Side-chain replacements in a nanobody against a GIY-YIG domain protein

A tryptophan on one of the target's helices is the landmark of this site, with nanobody side chains gathered around its broad ring. The target is a GIY-YIG domain-containing protein from Eubacteriales. Every structure and change in binding described here is computed, not measured.

Target sequence: MCYTYIIRCKNNTLYTGYTTDIIRRMEEHKKGINSKYTRAKGFDKLEVFFESDSKSQAMKLEYYIKKLSKSKKIWIINNPEFFIDEVKDKFQISIGKINKS

Starting nanobody: EVQLVESGGGVVQPGGSLRLSCAASGFTFSDYNMYWYRQAAGIERELIAAIMKGGPIGYVDSVKGRFTISRDNSENTMYLQMNSLRAEDTGLYYCAREDPLILPNGIYLLYLSWGQGTLVTVSS

Here is the predicted structure of the unmutated complex.
């Protein structure tokens, strides 16, 4: 699975990224490893992430979300199901969940 | 040419109501998701309500329960009924059409078509 995510930083800014391992990537952000942005701004929390079956879809979604305004990113965080439906003609995605099995 | 013309703004007291209209032309209105944004002084425009072409409606929490978005596809018009207005609702209100553009390499970009805005002032 490939993932596109939005995190909140301690200065209340939002960062959009891509990963194949959401748990490892969040640990890296918490430690300030392999990201200039979160090293500089501080990691606060994972706000939302989406699953894609392909690296290409996940990276294209990352680029799409990166170019959106902060207001639209907040909209996505608060309305992830609407976002999935809103973009369904462009992206085939589902809301990511931390696996408990 | 895409044209969006907002109207219905004005000055009201706290607790008052206004109904905004967005008259659309130059495109097939029923094929597009439509959005209301607002802009208070000194901040970026914020998305406050959305109505998708298929009917689903969404609001930000700060307006949920007070504002109602609607559309009339036969009149190419979107509406925002604003009730229980508060001072923090003061700002320019814009209707918007979101225009995804696909580049030859399959990358999507989002462009926005905006109206000119209508001013809402909530003051005692």

Numbering runs sequentially along each chain, without an antibody scheme. The tryptophan is target Trp75, and binder Leu47, Ala50 and Val60 rest against it. The binder's CDR3 loop covers target Tyr63, Tyr64 and their neighbours. Each variant is compared with the parent, meaning the best design so far.

The p.Tyr108Gln form of the binder is predicted to grip the target far less tightly. In the parent, this CDR3 tyrosine lies against target Tyr64, Lys90 and Phe91. With glutamine, no reliable binding arrangement emerges, plausibly because a polar amide cannot replace a ring among aromatic neighbours.

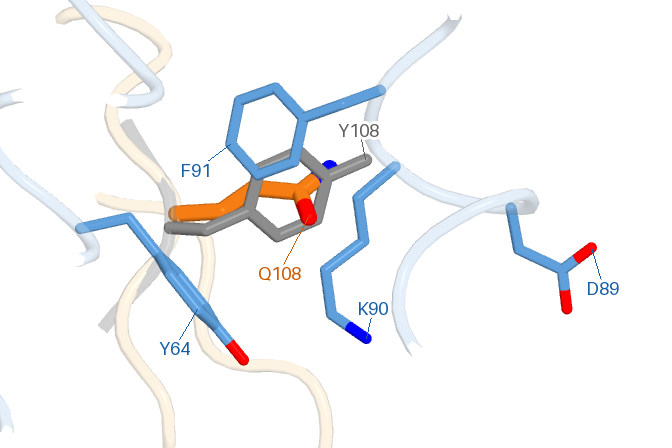
Binder p.Tyr108Gln, with the old side chain in gray, the new one in orange, and target Tyr64, Asp89, Lys90 and Phe91 in blue. Only one of the repeated predictions is pictured each time, with dashes for its possible hydrogen bonds; the text counts only contacts that most of the models share.

The p.Ala50Glu variant's predicted affinity sinks far below the parent's. This CDR2 alanine sits against target Trp75, and the variant cannot be placed with confidence. Glutamate probably brings too much bulk and charge to a spot that fits a methyl group.

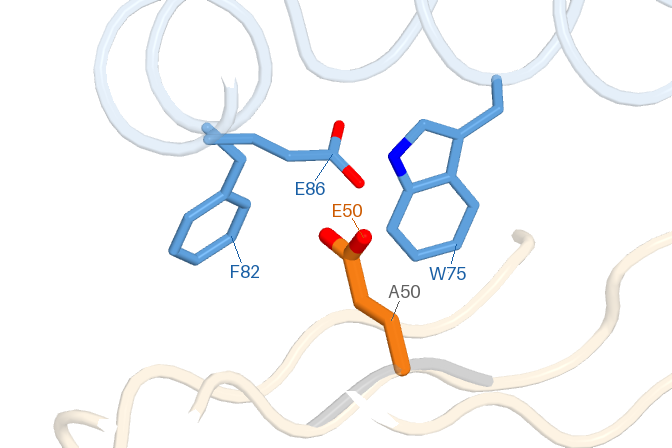
Binder p.Ala50Glu laid onto the parent's pose, with target Trp75, Phe82 and Glu86.

As for p.Tyr59Trp, the binder ends up binding worse in the prediction. The CDR2 tyrosine only grazes target Trp75 and Asn79, yet tryptophan leaves the binder's placement uncertain. Such light contacts do not explain the loss.

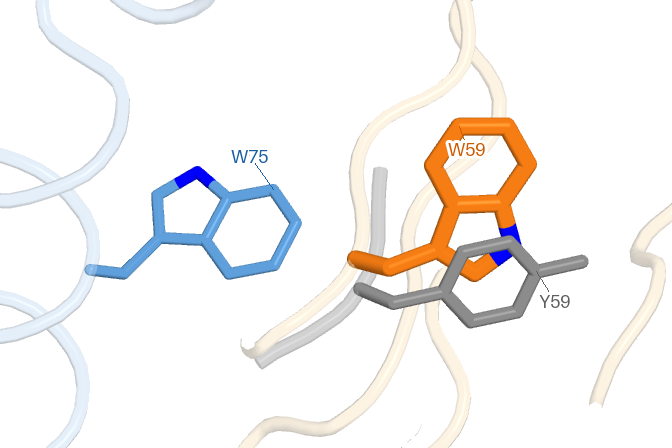
Binder p.Tyr59Trp beside target Trp75.

With p.Gly58His, the computed affinity falls sharply. The CDR2 glycine just brushes target Trp75 and Phe82, and histidine yields no dependable model of the complex. There may be no room for a large side chain beside those rings.

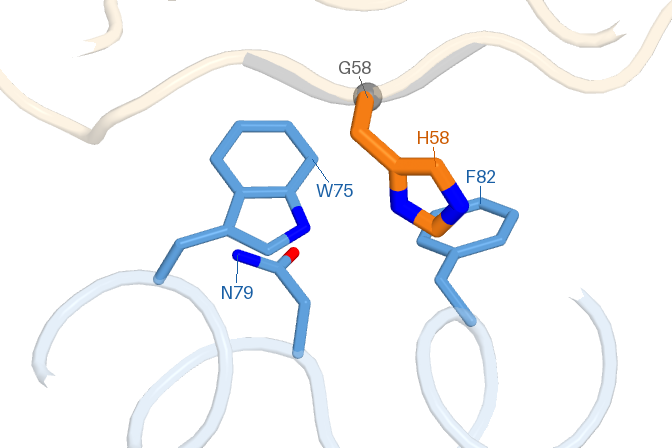
Binder p.Gly58His laid onto the parent's pose, with target Trp75, Asn79 and Phe82.

Bearing p.Leu109Glu, the binder is predicted to bind more strongly. The CDR3 leucine rests on target Tyr63, and glutamate keeps that contact while adding a hydrogen bond to the same tyrosine, a likely source of the gain. Elsewhere, binder Tyr35 and Met52 settle against target Glu86 and Asp85, respectively. This variant becomes the parent.

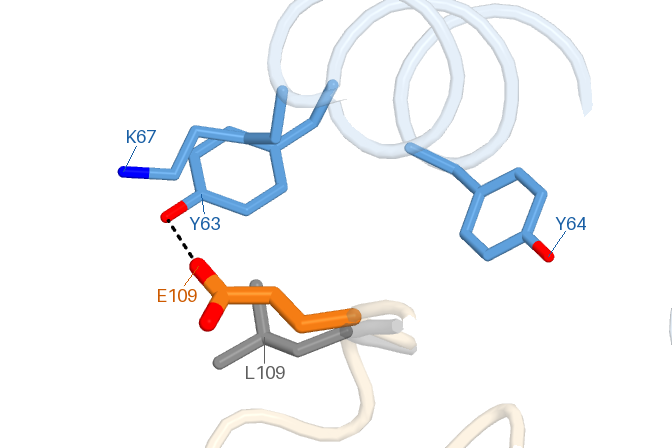
Binder p.Leu109Glu with target Tyr63, Tyr64 and Lys67.

The p.Gly106Glu form is expected to hold the target less tightly. This CDR3 glycine has a backbone hydrogen bond with target Lys60, whereas glutamate finds no lasting contact. Glycine may permit a loop shape that glutamate disfavors.

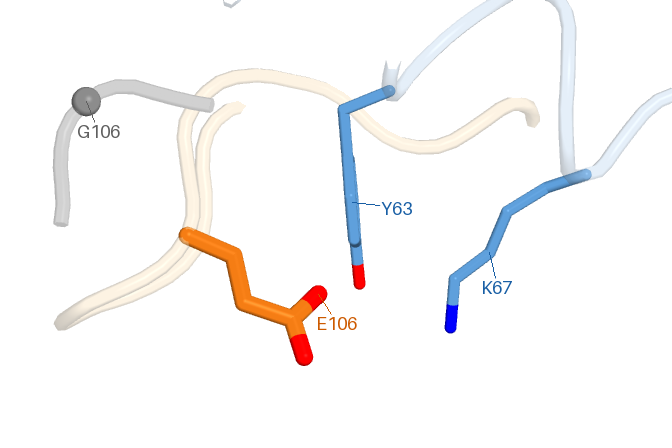
Binder p.Gly106Glu, with the parent laid onto the new pose, near target Tyr63 and Lys67.

The p.Glu98Ala variant's modelled affinity drops far below the parent's. Glu98 in CDR3 forms a salt bridge with target Lys72 but also lies near the like-charged target Glu86. Alanine gives no trustworthy pose, suggesting that the bridge is worth more than any relief from repulsion.

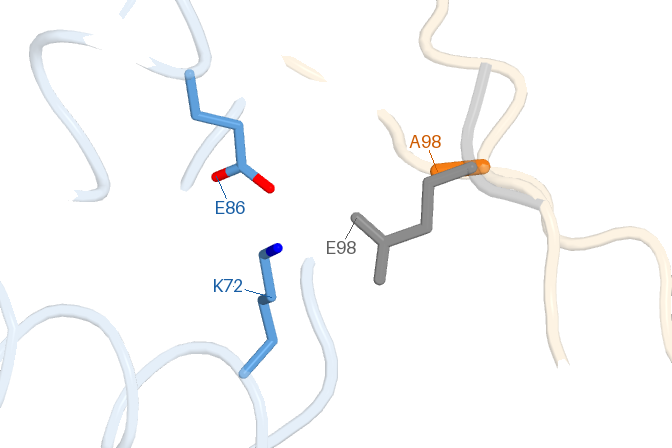
Binder p.Glu98Ala laid onto the parent's pose, with target Lys72 and Glu86.

As for p.Glu98Asp, predicted binding ends up worse. Aspartate is one carbon shorter and apparently cannot reach target Lys72, so the bridge goes while the like charge stays near target Glu86. Binder Met52 also loses target Asp85, although binder Asn105 gains a backbone hydrogen bond with target Lys60.

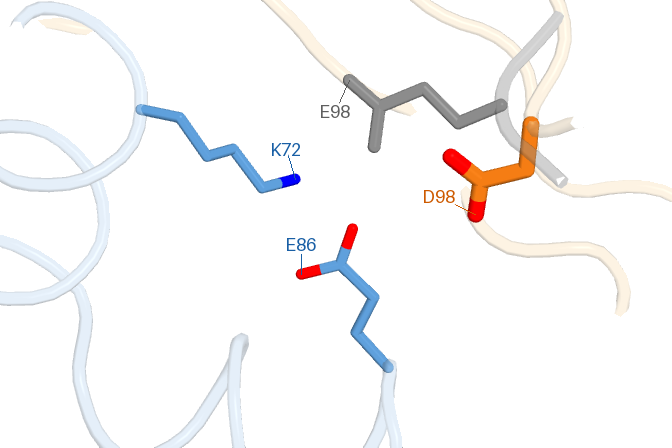
Binder p.Glu98Asp with target Lys72 and Glu86.

With p.Tyr59Arg, the predicted affinity falls. Where tyrosine skims target Trp75 and Asn79, arginine skims only Trp75, and binder Asn105 picks up a backbone hydrogen bond with target Lys60. As with tryptophan here, the contacts offer no clear reason.

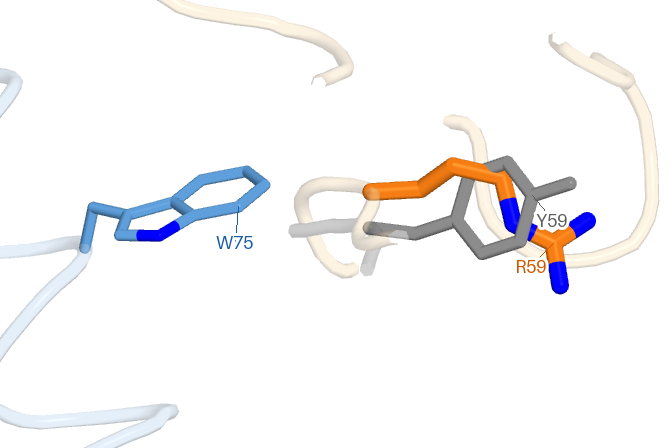
Binder p.Tyr59Arg beside target Trp75.

Bearing p.Glu98Trp, the binder is computed to bind far less strongly. Tryptophan cannot form the salt bridge with target Lys72, and no convincing complex emerges. Since small, shortened and bulky replacements all lose, the position seems to need both glutamate's charge and its reach.

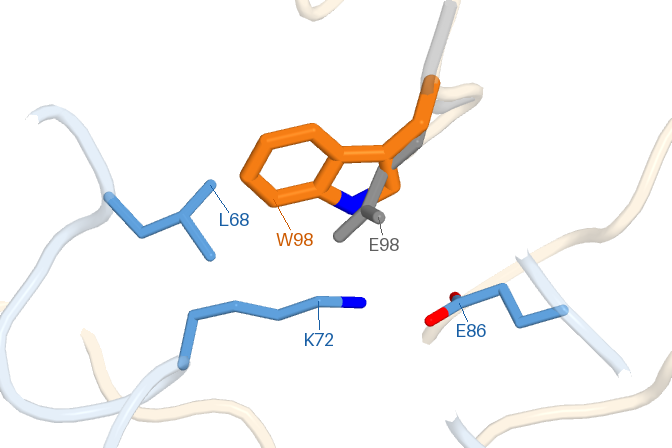
Binder p.Glu98Trp laid onto the parent's pose, with target Leu68, Lys72 and Glu86.

The p.Tyr108Asn form is predicted to grip far less tightly. The ring that meets target Tyr64, Lys90 and Phe91 is gone, and the binder cannot be placed reliably. Like glutamine, asparagine probably offers too little nonpolar surface.

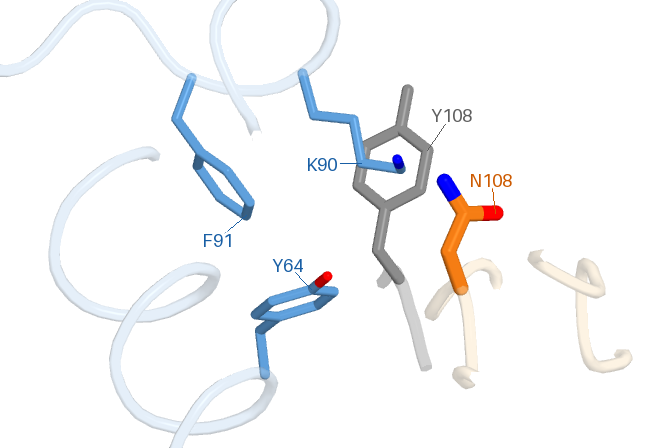
Binder p.Tyr108Asn with target Tyr64, Lys90 and Phe91.

The p.Ile107Leu variant's predicted affinity rises above the parent's. This CDR3 isoleucine lies against target Tyr63, while leucine reaches target Lys60 as well. Moving the branch one carbon outward seems to improve the fit without changing size or polarity. The replacement joins p.Leu109Glu in the parent.

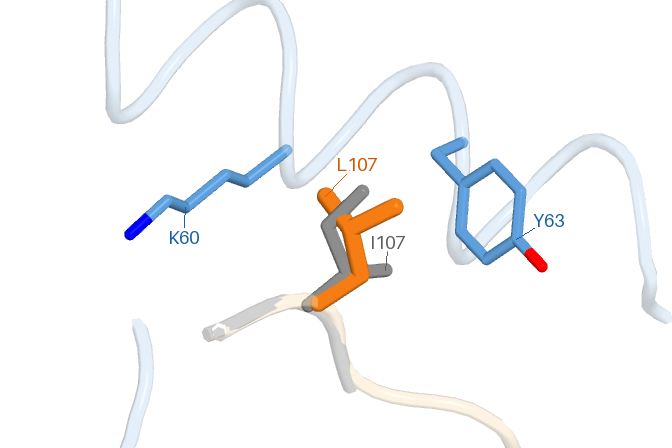
Binder p.Ile107Leu with target Lys60 and Tyr63.

As for p.Glu109Trp, the binder is expected to end up binding far worse. In the current parent, the glutamate hydrogen-bonds to target Tyr63 and lies against both it and target Lys67. Tryptophan only grazes Tyr63, and binder Pro100 loses target Tyr64. The larger ring apparently fits poorly, so more surface gives less contact.

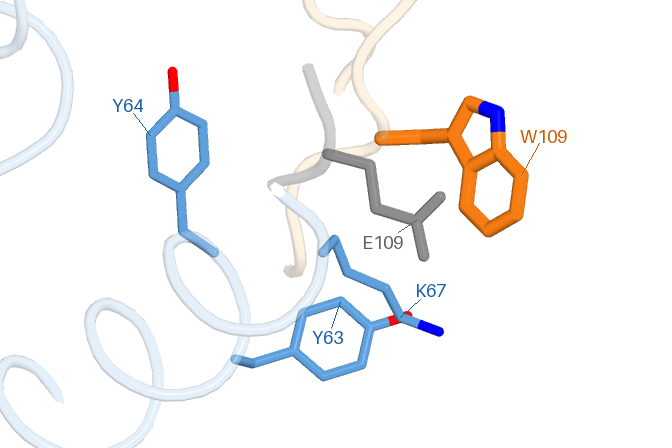
Binder p.Glu109Trp with target Tyr63, Tyr64 and Lys67.

With p.Pro56Arg, the computed affinity rises. The CDR2 proline hardly reaches target Phe82 and Asp85, whereas arginine lies against the first and forms a salt bridge with the second. A long chain with a positive tip plausibly suits a ring next to an acid. The parent now carries this replacement too.

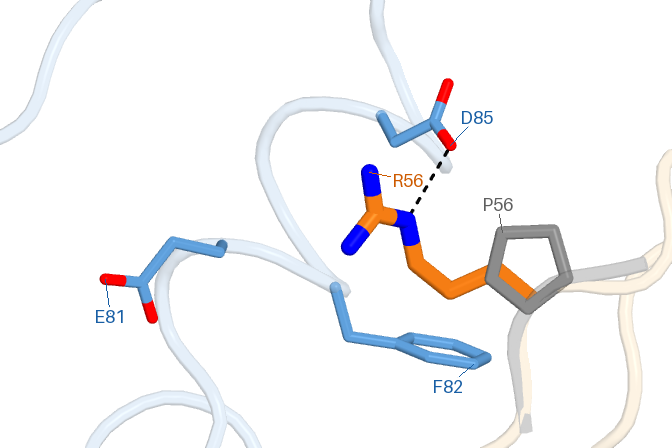
Binder p.Pro56Arg with target Glu81, Phe82 and Asp85.

Bearing p.Leu110Glu, the binder is predicted to bind less strongly. Glutamate keeps this CDR3 leucine's contacts with target Tyr64 and Leu68 and adds a salt bridge to target Lys72, but sits near target Glu86. Binder Glu98 meanwhile switches its bridge from Lys72 to target Lys90. The new acid seems to take over an existing partner while adding repulsion, and new contacts of binder Leu47 and Glu109 with target Lys72 and Lys67, respectively, do not compensate.

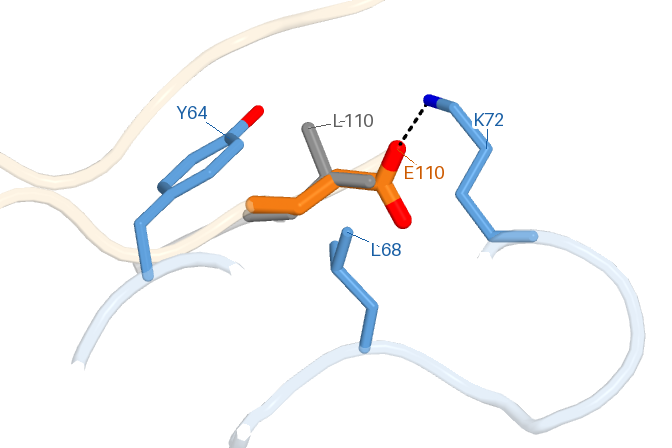
Binder p.Leu110Glu with target Tyr64, Leu68 and Lys72.

The p.Pro100Glu form is modelled as gripping less tightly. The CDR3 proline touches target Tyr64 and Lys90. Glutamate keeps only Lys90, adding a salt bridge to it. Binder Leu110 also loses Tyr64, though binder Leu103 gains target Tyr63. Packing around Tyr64, perhaps helped by proline's rigidity, appears to matter more than the new charge pair.

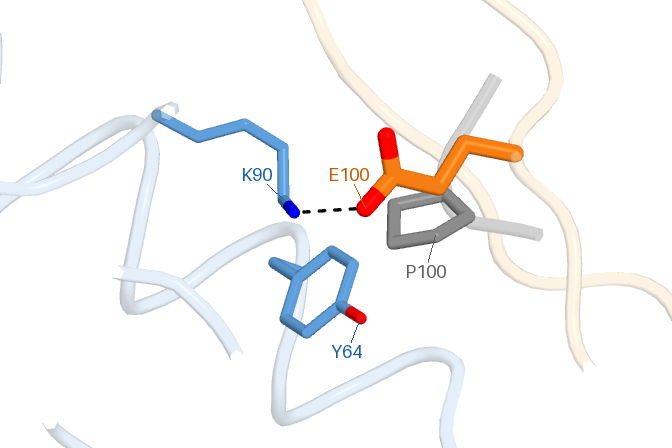
Binder p.Pro100Glu with target Tyr64 and Lys90.

Made on the current parent, p.Tyr108Asn sends the predicted affinity far lower. Asparagine keeps no stable contact where tyrosine meets target Tyr64, Lys90 and Phe91, and the binder shifts. Binder Leu47 loses its backbone hydrogen bond with target Ser71, binder Val60 leaves target Trp75, and binder Glu98 parts from target Lys72. The tyrosine thus seems to help position the whole nanobody.

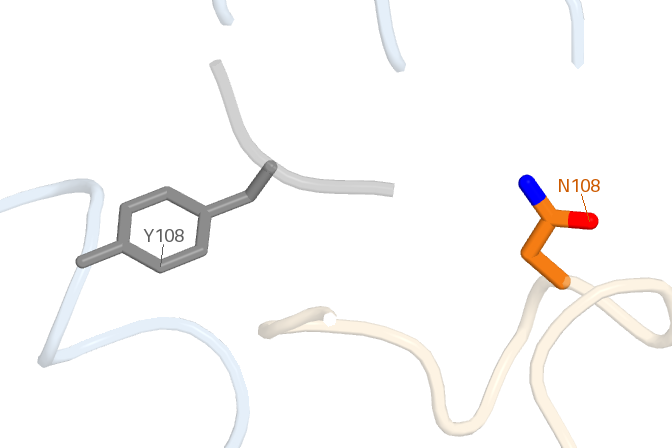
Binder p.Tyr108Asn, with the parent laid onto the new pose and no target residue close enough to draw.

The best design overall combines p.Pro56Arg, p.Ile107Leu and p.Leu109Glu. It is predicted to bind far better than the start, and its interface is modelled with confidence.

Final nanobody: EVQLVESGGGVVQPGGSLRLSCAASGFTFSDYNMYWYRQAAGIERELIAAIMKGGRIGYVDSVKGRFTISRDNSENTMYLQMNSLRAEDTGLYYCAREDPLILPNGLYELYLSWGQGTLVTVSS

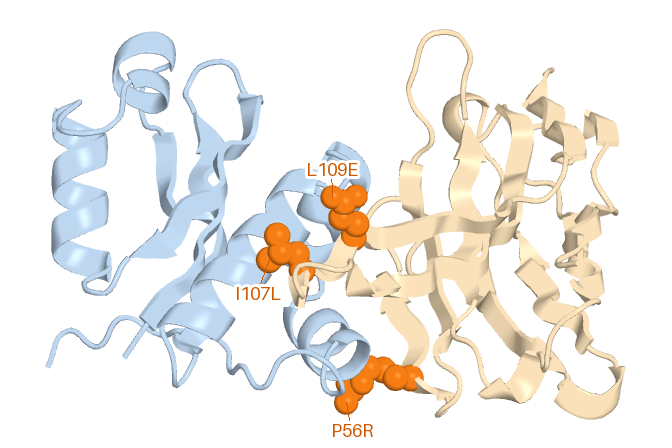
The whole final complex, with the target in pale blue, the binder in pale orange and the side chains that differ from the start as orange spheres.

The predictions favor a binder anchored by an aromatic Tyr108 against target Tyr64, Lys90 and Phe91, and by Glu98, an acid long enough to reach target Lys72. Beside target Trp75 and Phe82, they favor small residues at binder positions 50 and 58. They also reward side chains that keep a contact and add to it: Glu109 hydrogen-bonding to target Tyr63, Leu107 spanning target Lys60 and Tyr63, and Arg56 engaging target Phe82 and Asp85.

They favor keeping binder Tyr59, Pro100, Gly106 and Leu110, and avoiding amides at 108, bulk at 50 or 58, tryptophan at 59, 98 or 109, and another acid near target Glu86. On this surface, a new salt bridge is not predicted to pay when it costs existing packing or displaces another bridge.